Side-chain replacements in an antibody Fv against methyl-coenzyme M reductase I operon protein D

The target was methyl-coenzyme M reductase I operon protein D from Methanothermobacter thermautotrophicus.

Target sequence: MDVQIFPHRLLGADTTEKLLNRLEDISGVKRMVIHGQRLPPEDHPDRRIISVKGHEFELQVKTGRVLLEIEDEDTIADIKRVCEDLLPFGYDVTPGKYIRTQKTVTDEIKYGEDLDKVPEELIGLTDQNARLSERATIIKRKKEH

Starting heavy and light chains, each numbered sequentially: VH: QVQLQESGPGLVKPSETLSLTCTVSGFSASEYAVHWVRQAPGKGLEWLGVIYSDGSTYYNTPFTSRLTISVDTSKNQFSLKLSSVTAADTAVYYCARGERRAFAHWGQGTLVTVSS VL: EIVLTQSPDFQSVTPKEKVTITCRASQSVSHELHWYQQKPDQSPKLLIKHIHRSASGIPSRFSGSGSGTDFTLTINSLEAEDAATYYCQQNYGYTWTFGQGTKLEIK

All structures and changes in binding were computed predictions, and none was checked by measurement.

The first candidate carried heavy R100S in CDR-H3, removing an arginine that formed a salt bridge with target Glu58. The predicted verdict was an equivalent binder, and the starting design remained the incumbent. The serine hydrogen-bonded to target Glu42 instead, while other heavy-chain contacts with target Pro41 and Glu42 fell away. The salt bridge therefore seemed dispensable.

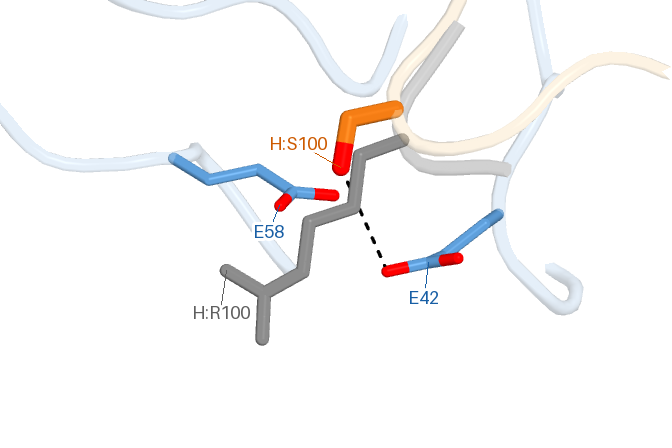
Heavy R100S with target Glu42 and Glu58, showing the old side chain in gray, the new in orange and target residues in blue. These views use one predicted model apiece and draw its polar contacts as dashes; a bond that most other predictions lack is treated as absent in the text.

Light H31I replaced a CDR-L1 histidine that lay against target Ile49 and Ser51. Its computed effect on binding was strongly negative. The complex could no longer be modelled reliably. Perhaps this surface needed a flat ring with a polar edge, which a branched aliphatic side chain could not supply.

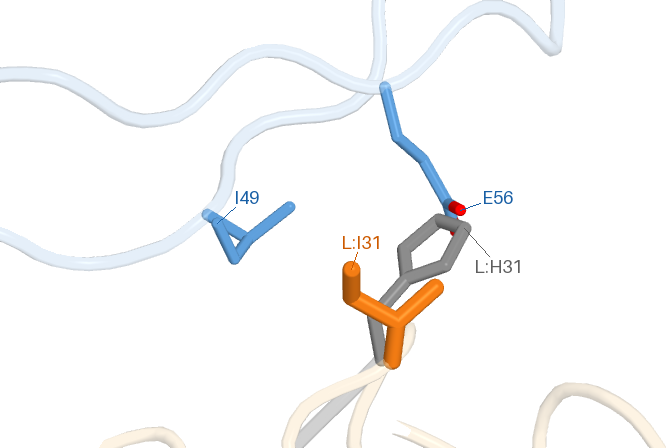
Light H31I with target Ile49 and Glu56.

Heavy E99M changed a CDR-H3 glutamate that only grazed target Asp43. Introducing it lowered the predicted affinity. No dependable structure emerged, and so slight an original contact did not explain the loss.

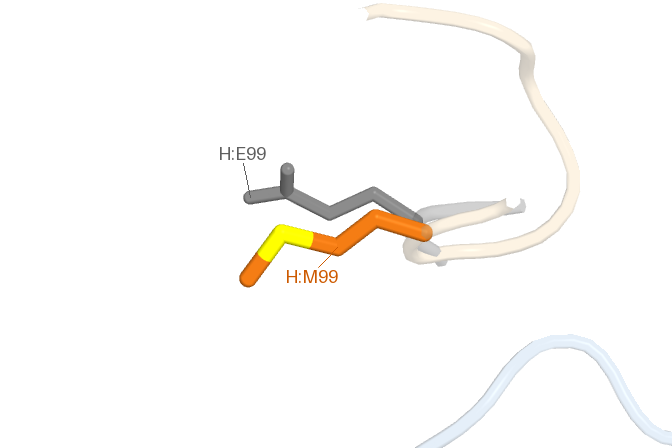
Heavy E99M, with no target residue near enough to draw.

Light E32Q, R53Y and Y92W came together. Light Glu32 rested on target Arg48 and hydrogen-bonded to the target Ile49 backbone, light Arg53 paired with target Glu56, and light Tyr92 contacted target Arg48 and hydrogen-bonded to target Asp14. With these replacements, recognition was expected to deteriorate sharply. The binding mode became uncertain, and with polar contacts altered in every light-chain CDR, no single replacement could be blamed.

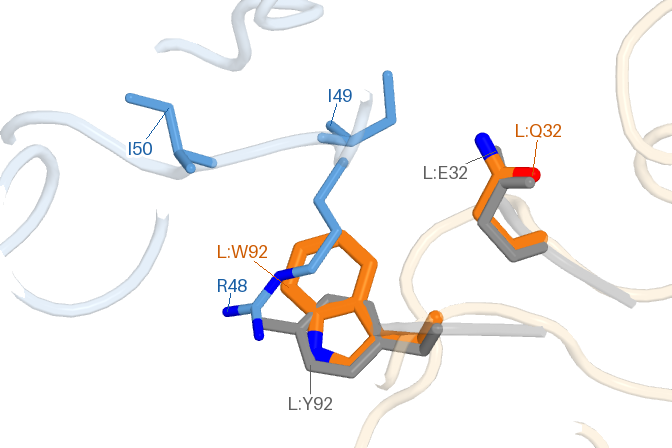
Light Y92W and E32Q with target Arg48, Ile49 and Ile50.

The next candidate combined heavy Y32R, Y58H and R100S. Heavy Tyr32 in CDR-H1 sat against target Pro41, heavy Tyr58 in CDR-H2 had no lasting target contact, and heavy Arg100 paired with target Glu58. The computed verdict was an improved binder, which became the incumbent. Heavy Arg32 kept the proline contact, heavy His58 stayed off the target, and heavy Ser100 hydrogen-bonded to target Glu58, while heavy Gly98 lost its backbone bond to target Asp43. The contacts offered no clear explanation, and the gain could be credited only to the combination.

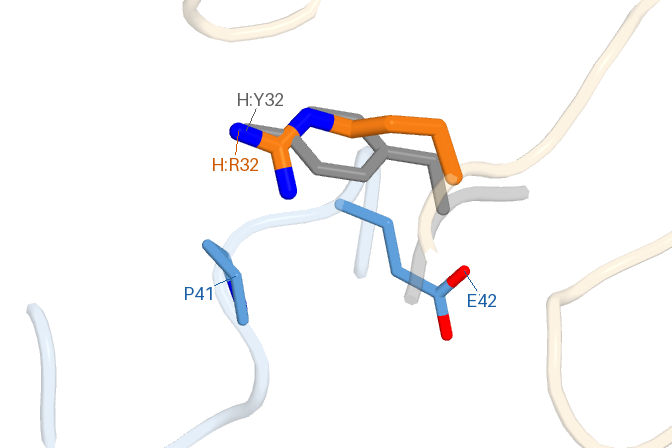
Heavy Y32R with target Pro41 and Glu42.

Heavy H35Y, Y52R and E99Y all faced the target's acidic loop. Heavy His35 hydrogen-bonded to target Asp43, heavy Tyr52 leaned on target Glu42, and heavy Glu99 skimmed target Asp43. Their predicted effect on binding was negative. Heavy Tyr35 still bonded to the aspartate and heavy Tyr99 remained marginal, but heavy Arg52 met target Pro45 instead of the glutamate. Heavy Asp54 also drew near target Glu42, and heavy Arg101 lost its bond to the target Asp43 backbone. Repulsion and a looser hold on the loop may have outweighed a new salt bridge between light Glu32 and target Arg48.

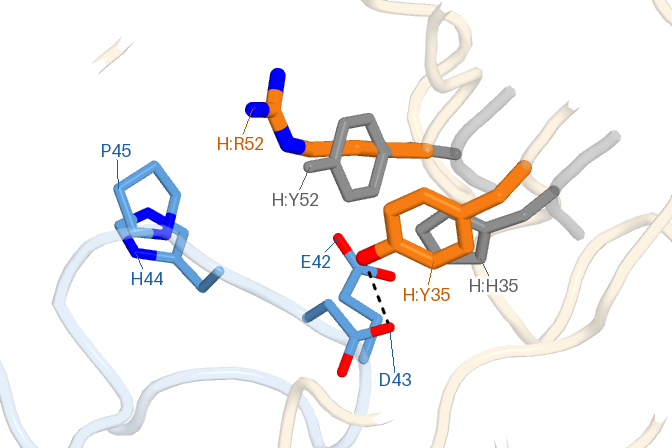
Heavy Y52R and H35Y with target Glu42, Asp43, His44 and Pro45.

Heavy D54G removed a CDR-H2 aspartate that had no persistent partner on the target. Introducing it kept the modelled affinity about level, so the incumbent stood. The glycine also stayed clear of the target. Contacts from heavy Arg101 to target Arg47 and from light His31 to target Ser51 lapsed, apparently at little cost.

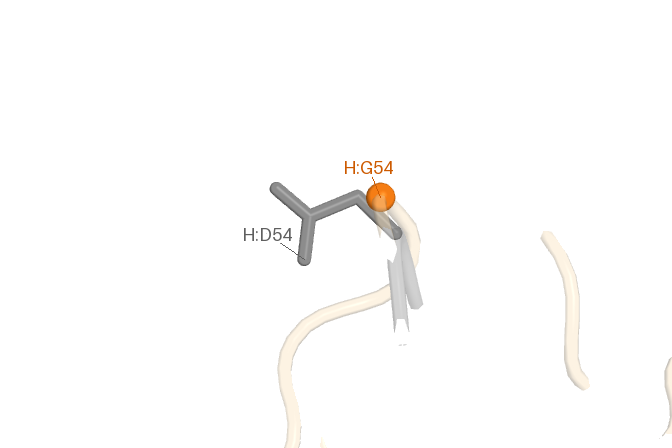
Heavy D54G, with no target residue within drawing range.

Heavy A33K and S100N were joined by light H50F. The heavy Ala33 backbone hydrogen-bonded to target Glu42, heavy Ser100 bonded to target Glu58, and light His50 lay on target Ile49. Recognition by this variant was predicted to deteriorate severely. It had no trustworthy placement on the target. Lysine may have crowded the loop where alanine allowed a close approach, although that replacement was not tested alone.

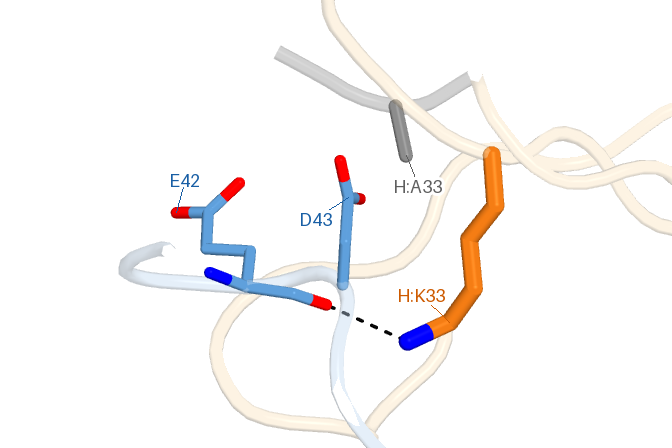
Heavy A33K with target Glu42 and Asp43.

Heavy Y52M came with light E32W and Y92Q. These changed the heavy-chain ring against target Glu42, the light-chain glutamate at target Arg48 and Ile49, and the light-chain tyrosine spanning target Asp14 and Arg48. The predicted verdict was a greatly impaired binder. New contacts could not be assigned. Losing both rings while adding bulk at the glutamate plausibly spoiled the fit, but the contributions were inseparable.

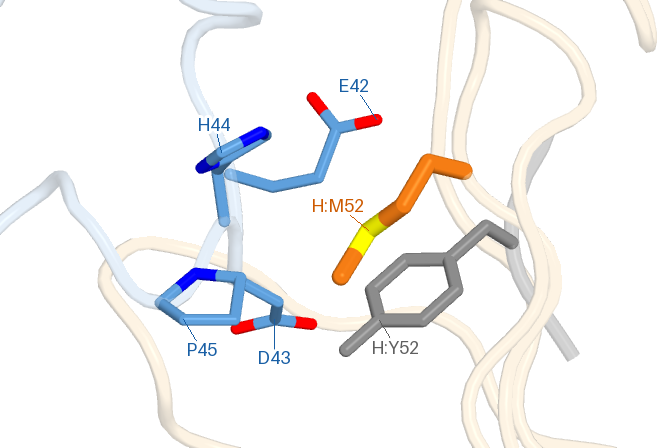
Heavy Y52M with target Glu42, Asp43, His44 and Pro45.

Light Y92D changed only the CDR-L3 tyrosine that hydrogen-bonded to target Asp14 and rested against target Arg48. Its computed effect on binding was strongly negative. No reliable complex formed in the model. Aspartate lacks the ring and the far-reaching hydroxyl, probably both useful here, and its charge may also have repelled target Asp14.

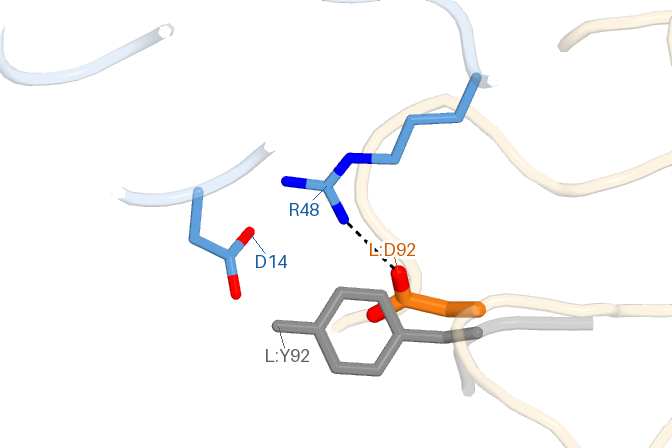
Light Y92D with target Asp14 and Arg48.

Heavy R32N shortened the side chain lying against target Pro41. Introducing it left the predicted affinity about the same, and the incumbent kept its arginine. The asparagine merely brushed target Glu42. The backbone of heavy residues 98 to 100 gained hydrogen bonds to target Asp43, while heavy Arg101 lost those to the backbone of target Asp43 and His44. These shifts may have offset one another, and a positive charge at heavy position 32 seemed unnecessary.

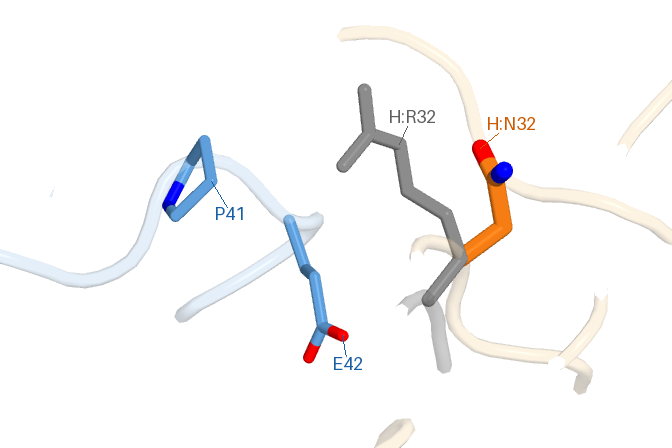
Heavy R32N with target Pro41 and Glu42.

Light H31Y placed a larger ring where the incumbent's histidine touched target Ile49, Ser51 and Glu56. Recognition was expected to continue essentially unaltered, and the replacement was not kept. Tyrosine covered the same residues, although light Glu32 lost its bond to the target Ile49 backbone. Set beside the isoleucine result, this suggested that ring shape mattered more than hydrophobicity.

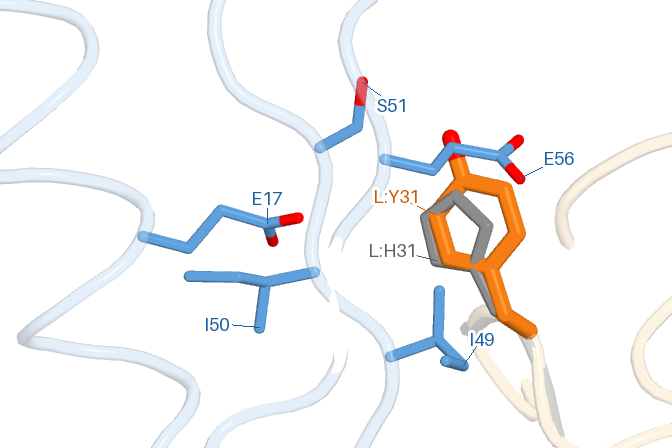
Light H31Y with target Glu17, Ile49, Ile50, Ser51 and Glu56.

Light E32I replaced the glutamate that lay along target Arg48 and bonded to the target Ile49 backbone. The computed verdict was a severely impaired binder. Its position on the target was unresolved. Since the previous candidate had tolerated losing the backbone bond, the likelier problem was exchanging a flexible acid beside the arginine for a branched hydrocarbon.

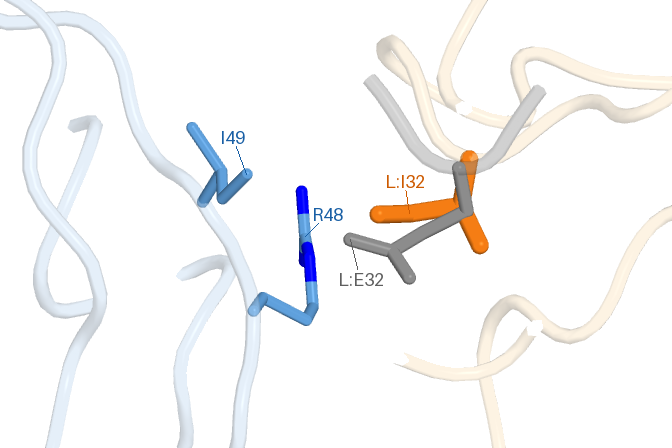
Light E32I with target Arg48 and Ile49.

Light E32F, Y92V and G93L put hydrophobic side chains in place of that same glutamate, the tyrosine at target Asp14 and Arg48, and a glycine just reaching target Pro45. Their predicted effect on binding was heavily negative. The model gave no credible interface. This agreed with the single replacements at light positions 32 and 92, but left the leucine's role unknown.

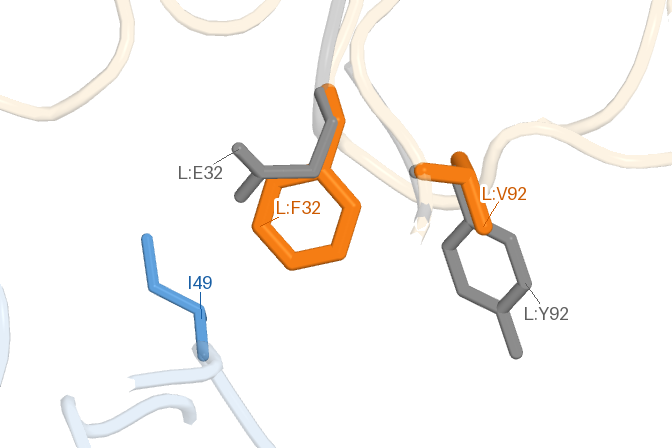
Light E32F and Y92V with target Ile49.

Light H50V, R53H and G93Y followed. Light His50 pressed against target Ile49, light Arg53 by then only skirted target Ile49 and Glu56, and light Gly93 grazed target Pro45. Introducing the set greatly lowered the computed affinity. The geometry was too uncertain to interpret. Reduced cover over target Ile49 and crowding at the former glycine were both possible causes.

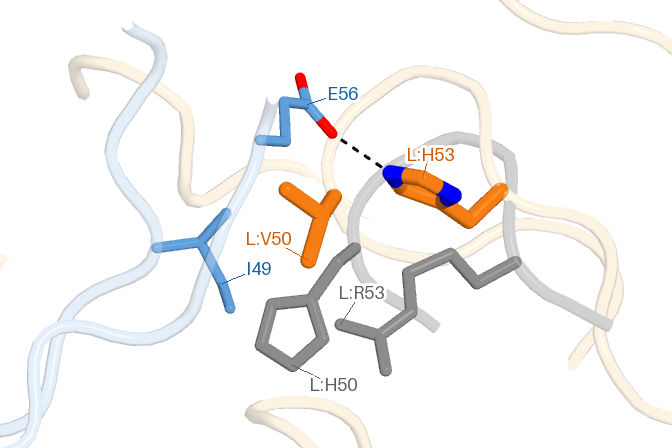
Light R53H and H50V with target Ile49 and Glu56.

Light N91G removed a CDR-L3 side chain that made no sustained contact with the target. With this replacement, recognition was predicted to improve, and the candidate became the incumbent. Glycine made no steady contact either, but light His31 now reached target Ile50, while heavy Arg101 left target Arg47. The benefit was presumably indirect, with extra room or backbone freedom letting neighbouring loops settle.

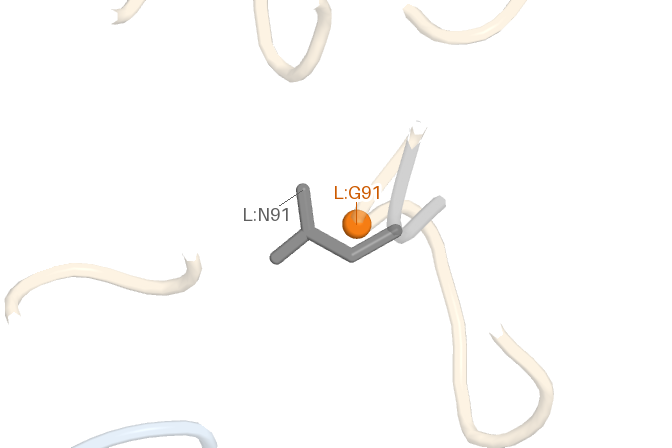
Light N91G, with no target residue close enough to show.

Light H31K replaced the histidine that now rested on target Ile49 and Ile50. The predicted verdict was a much impaired binder. No convincing arrangement was found. Lysine, like isoleucine, lacks the ring shared by histidine and tyrosine, which strengthened the case for a flat aromatic group here.

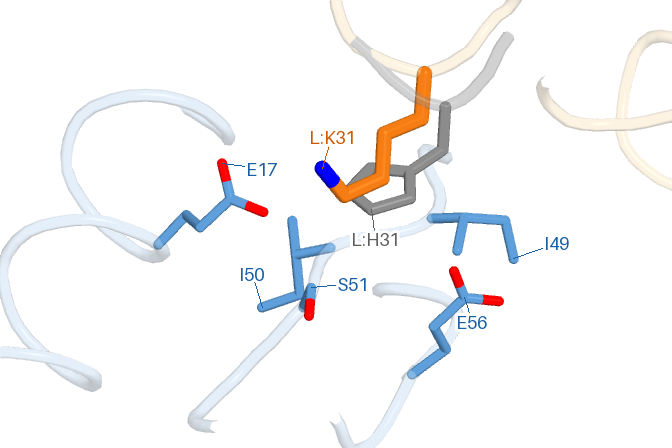
Light H31K with target Glu17, Ile49, Ile50, Ser51 and Glu56.

Heavy G98R added a long, basic side chain at a CDR-H3 glycine in glancing contact with target Asp43. Its computed effect on binding was strongly negative. The complex was poorly defined. Despite the nearby acid, there may have been no room for arginine, or the loop may have needed glycine's flexibility.

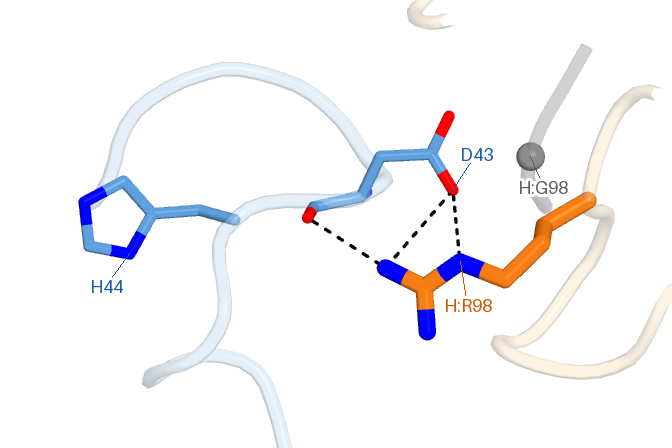
Heavy G98R with target Asp43 and His44.

Heavy S100L replaced a serine that by now had only faint contact with target Asp43 and Glu58. Introducing it raised the predicted affinity, making this candidate the incumbent. Leucine nestled against target Arg47, Ile49 and Glu58. Light His52 closed onto target Glu56 and light Arg53 onto target Ile49, while heavy Arg101 lost contact with target Arg48. The isoleucine and the aliphatic stems of its charged neighbours probably offered a nonpolar patch that neither arginine nor serine had used well.

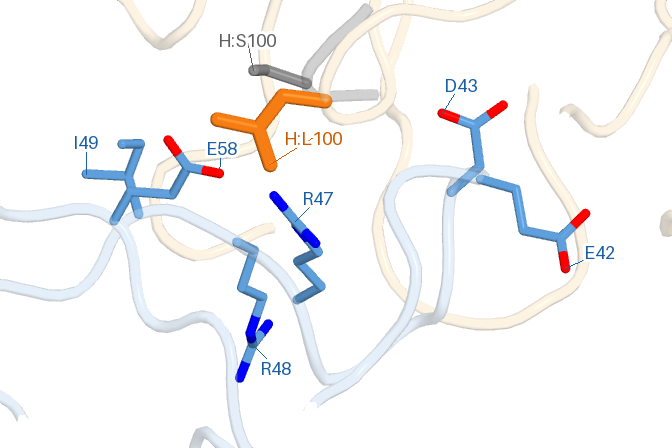
Heavy S100L with target Glu42, Asp43, Arg47, Arg48, Ile49 and Glu58.

That candidate was the best overall, differing from the start by heavy Y32R, Y58H and R100L and light N91G. It was predicted to bind far better than the starting design, although its interface was modelled with only moderate confidence.

Final sequence: VH: QVQLQESGPGLVKPSETLSLTCTVSGFSASERAVHWVRQAPGKGLEWLGVIYSDGSTHYNTPFTSRLTISVDTSKNQFSLKLSSVTAADTAVYYCARGELRAFAHWGQGTLVTVSS VL: EIVLTQSPDFQSVTPKEKVTITCRASQSVSHELHWYQQKPDQSPKLLIKHIHRSASGIPSRFSGSGSGTDFTLTINSLEAEDAATYYCQQGYGYTWTFGQGTKLEIK

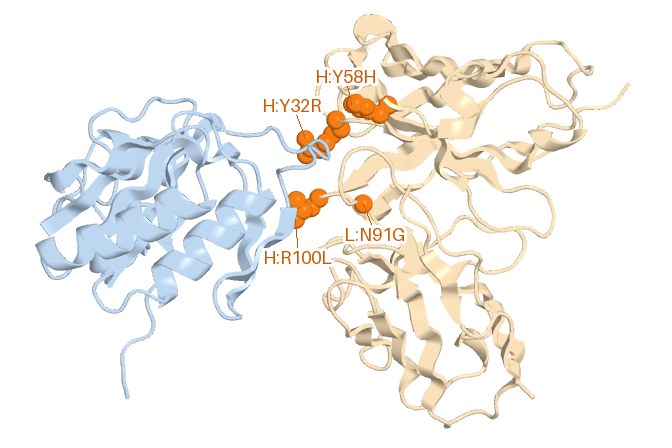
The whole final complex, with the target in pale blue, the binder in pale orange and side chains that differ from the start as orange spheres.

The predictions favored a binder that held both the target loop from Pro41 to Pro45 and the strand around target Ile49. On the loop, heavy Arg32 met target Pro41, heavy Ala33, Tyr52 and Ser53 held target Glu42, and heavy His35 and Arg101 hydrogen-bonded to target Asp43. Light Tyr94 and Trp96 added rings against target Pro45 and Asp43. Several of these positions were never varied, so their importance rested on modelled contacts alone. Adding positive charge near this acidic loop was no general remedy: arginine at heavy 98 was disfavored, as were combinations containing lysine at heavy 33 or arginine at heavy 52. Keeping heavy 33 and 98 small and retaining heavy Glu99 looked safest, whereas heavy 32 and 54 tolerated change.

Along the strand, the predictions favored a polar aromatic residue at light 31, glutamate at light 32 beside target Arg48, and tyrosine at light 92 reaching target Asp14. They argued against isoleucine or lysine at the first, isoleucine at the second and aspartate at the third. Light His50, His52 and Arg53 completed the cover over target Ile49 and Glu56. The gains traceable to single replacements came from leaving those residues in place, with glycine at light 91 behind the contact surface and a nonpolar leucine at heavy 100 against target Arg47, Ile49 and Glu58.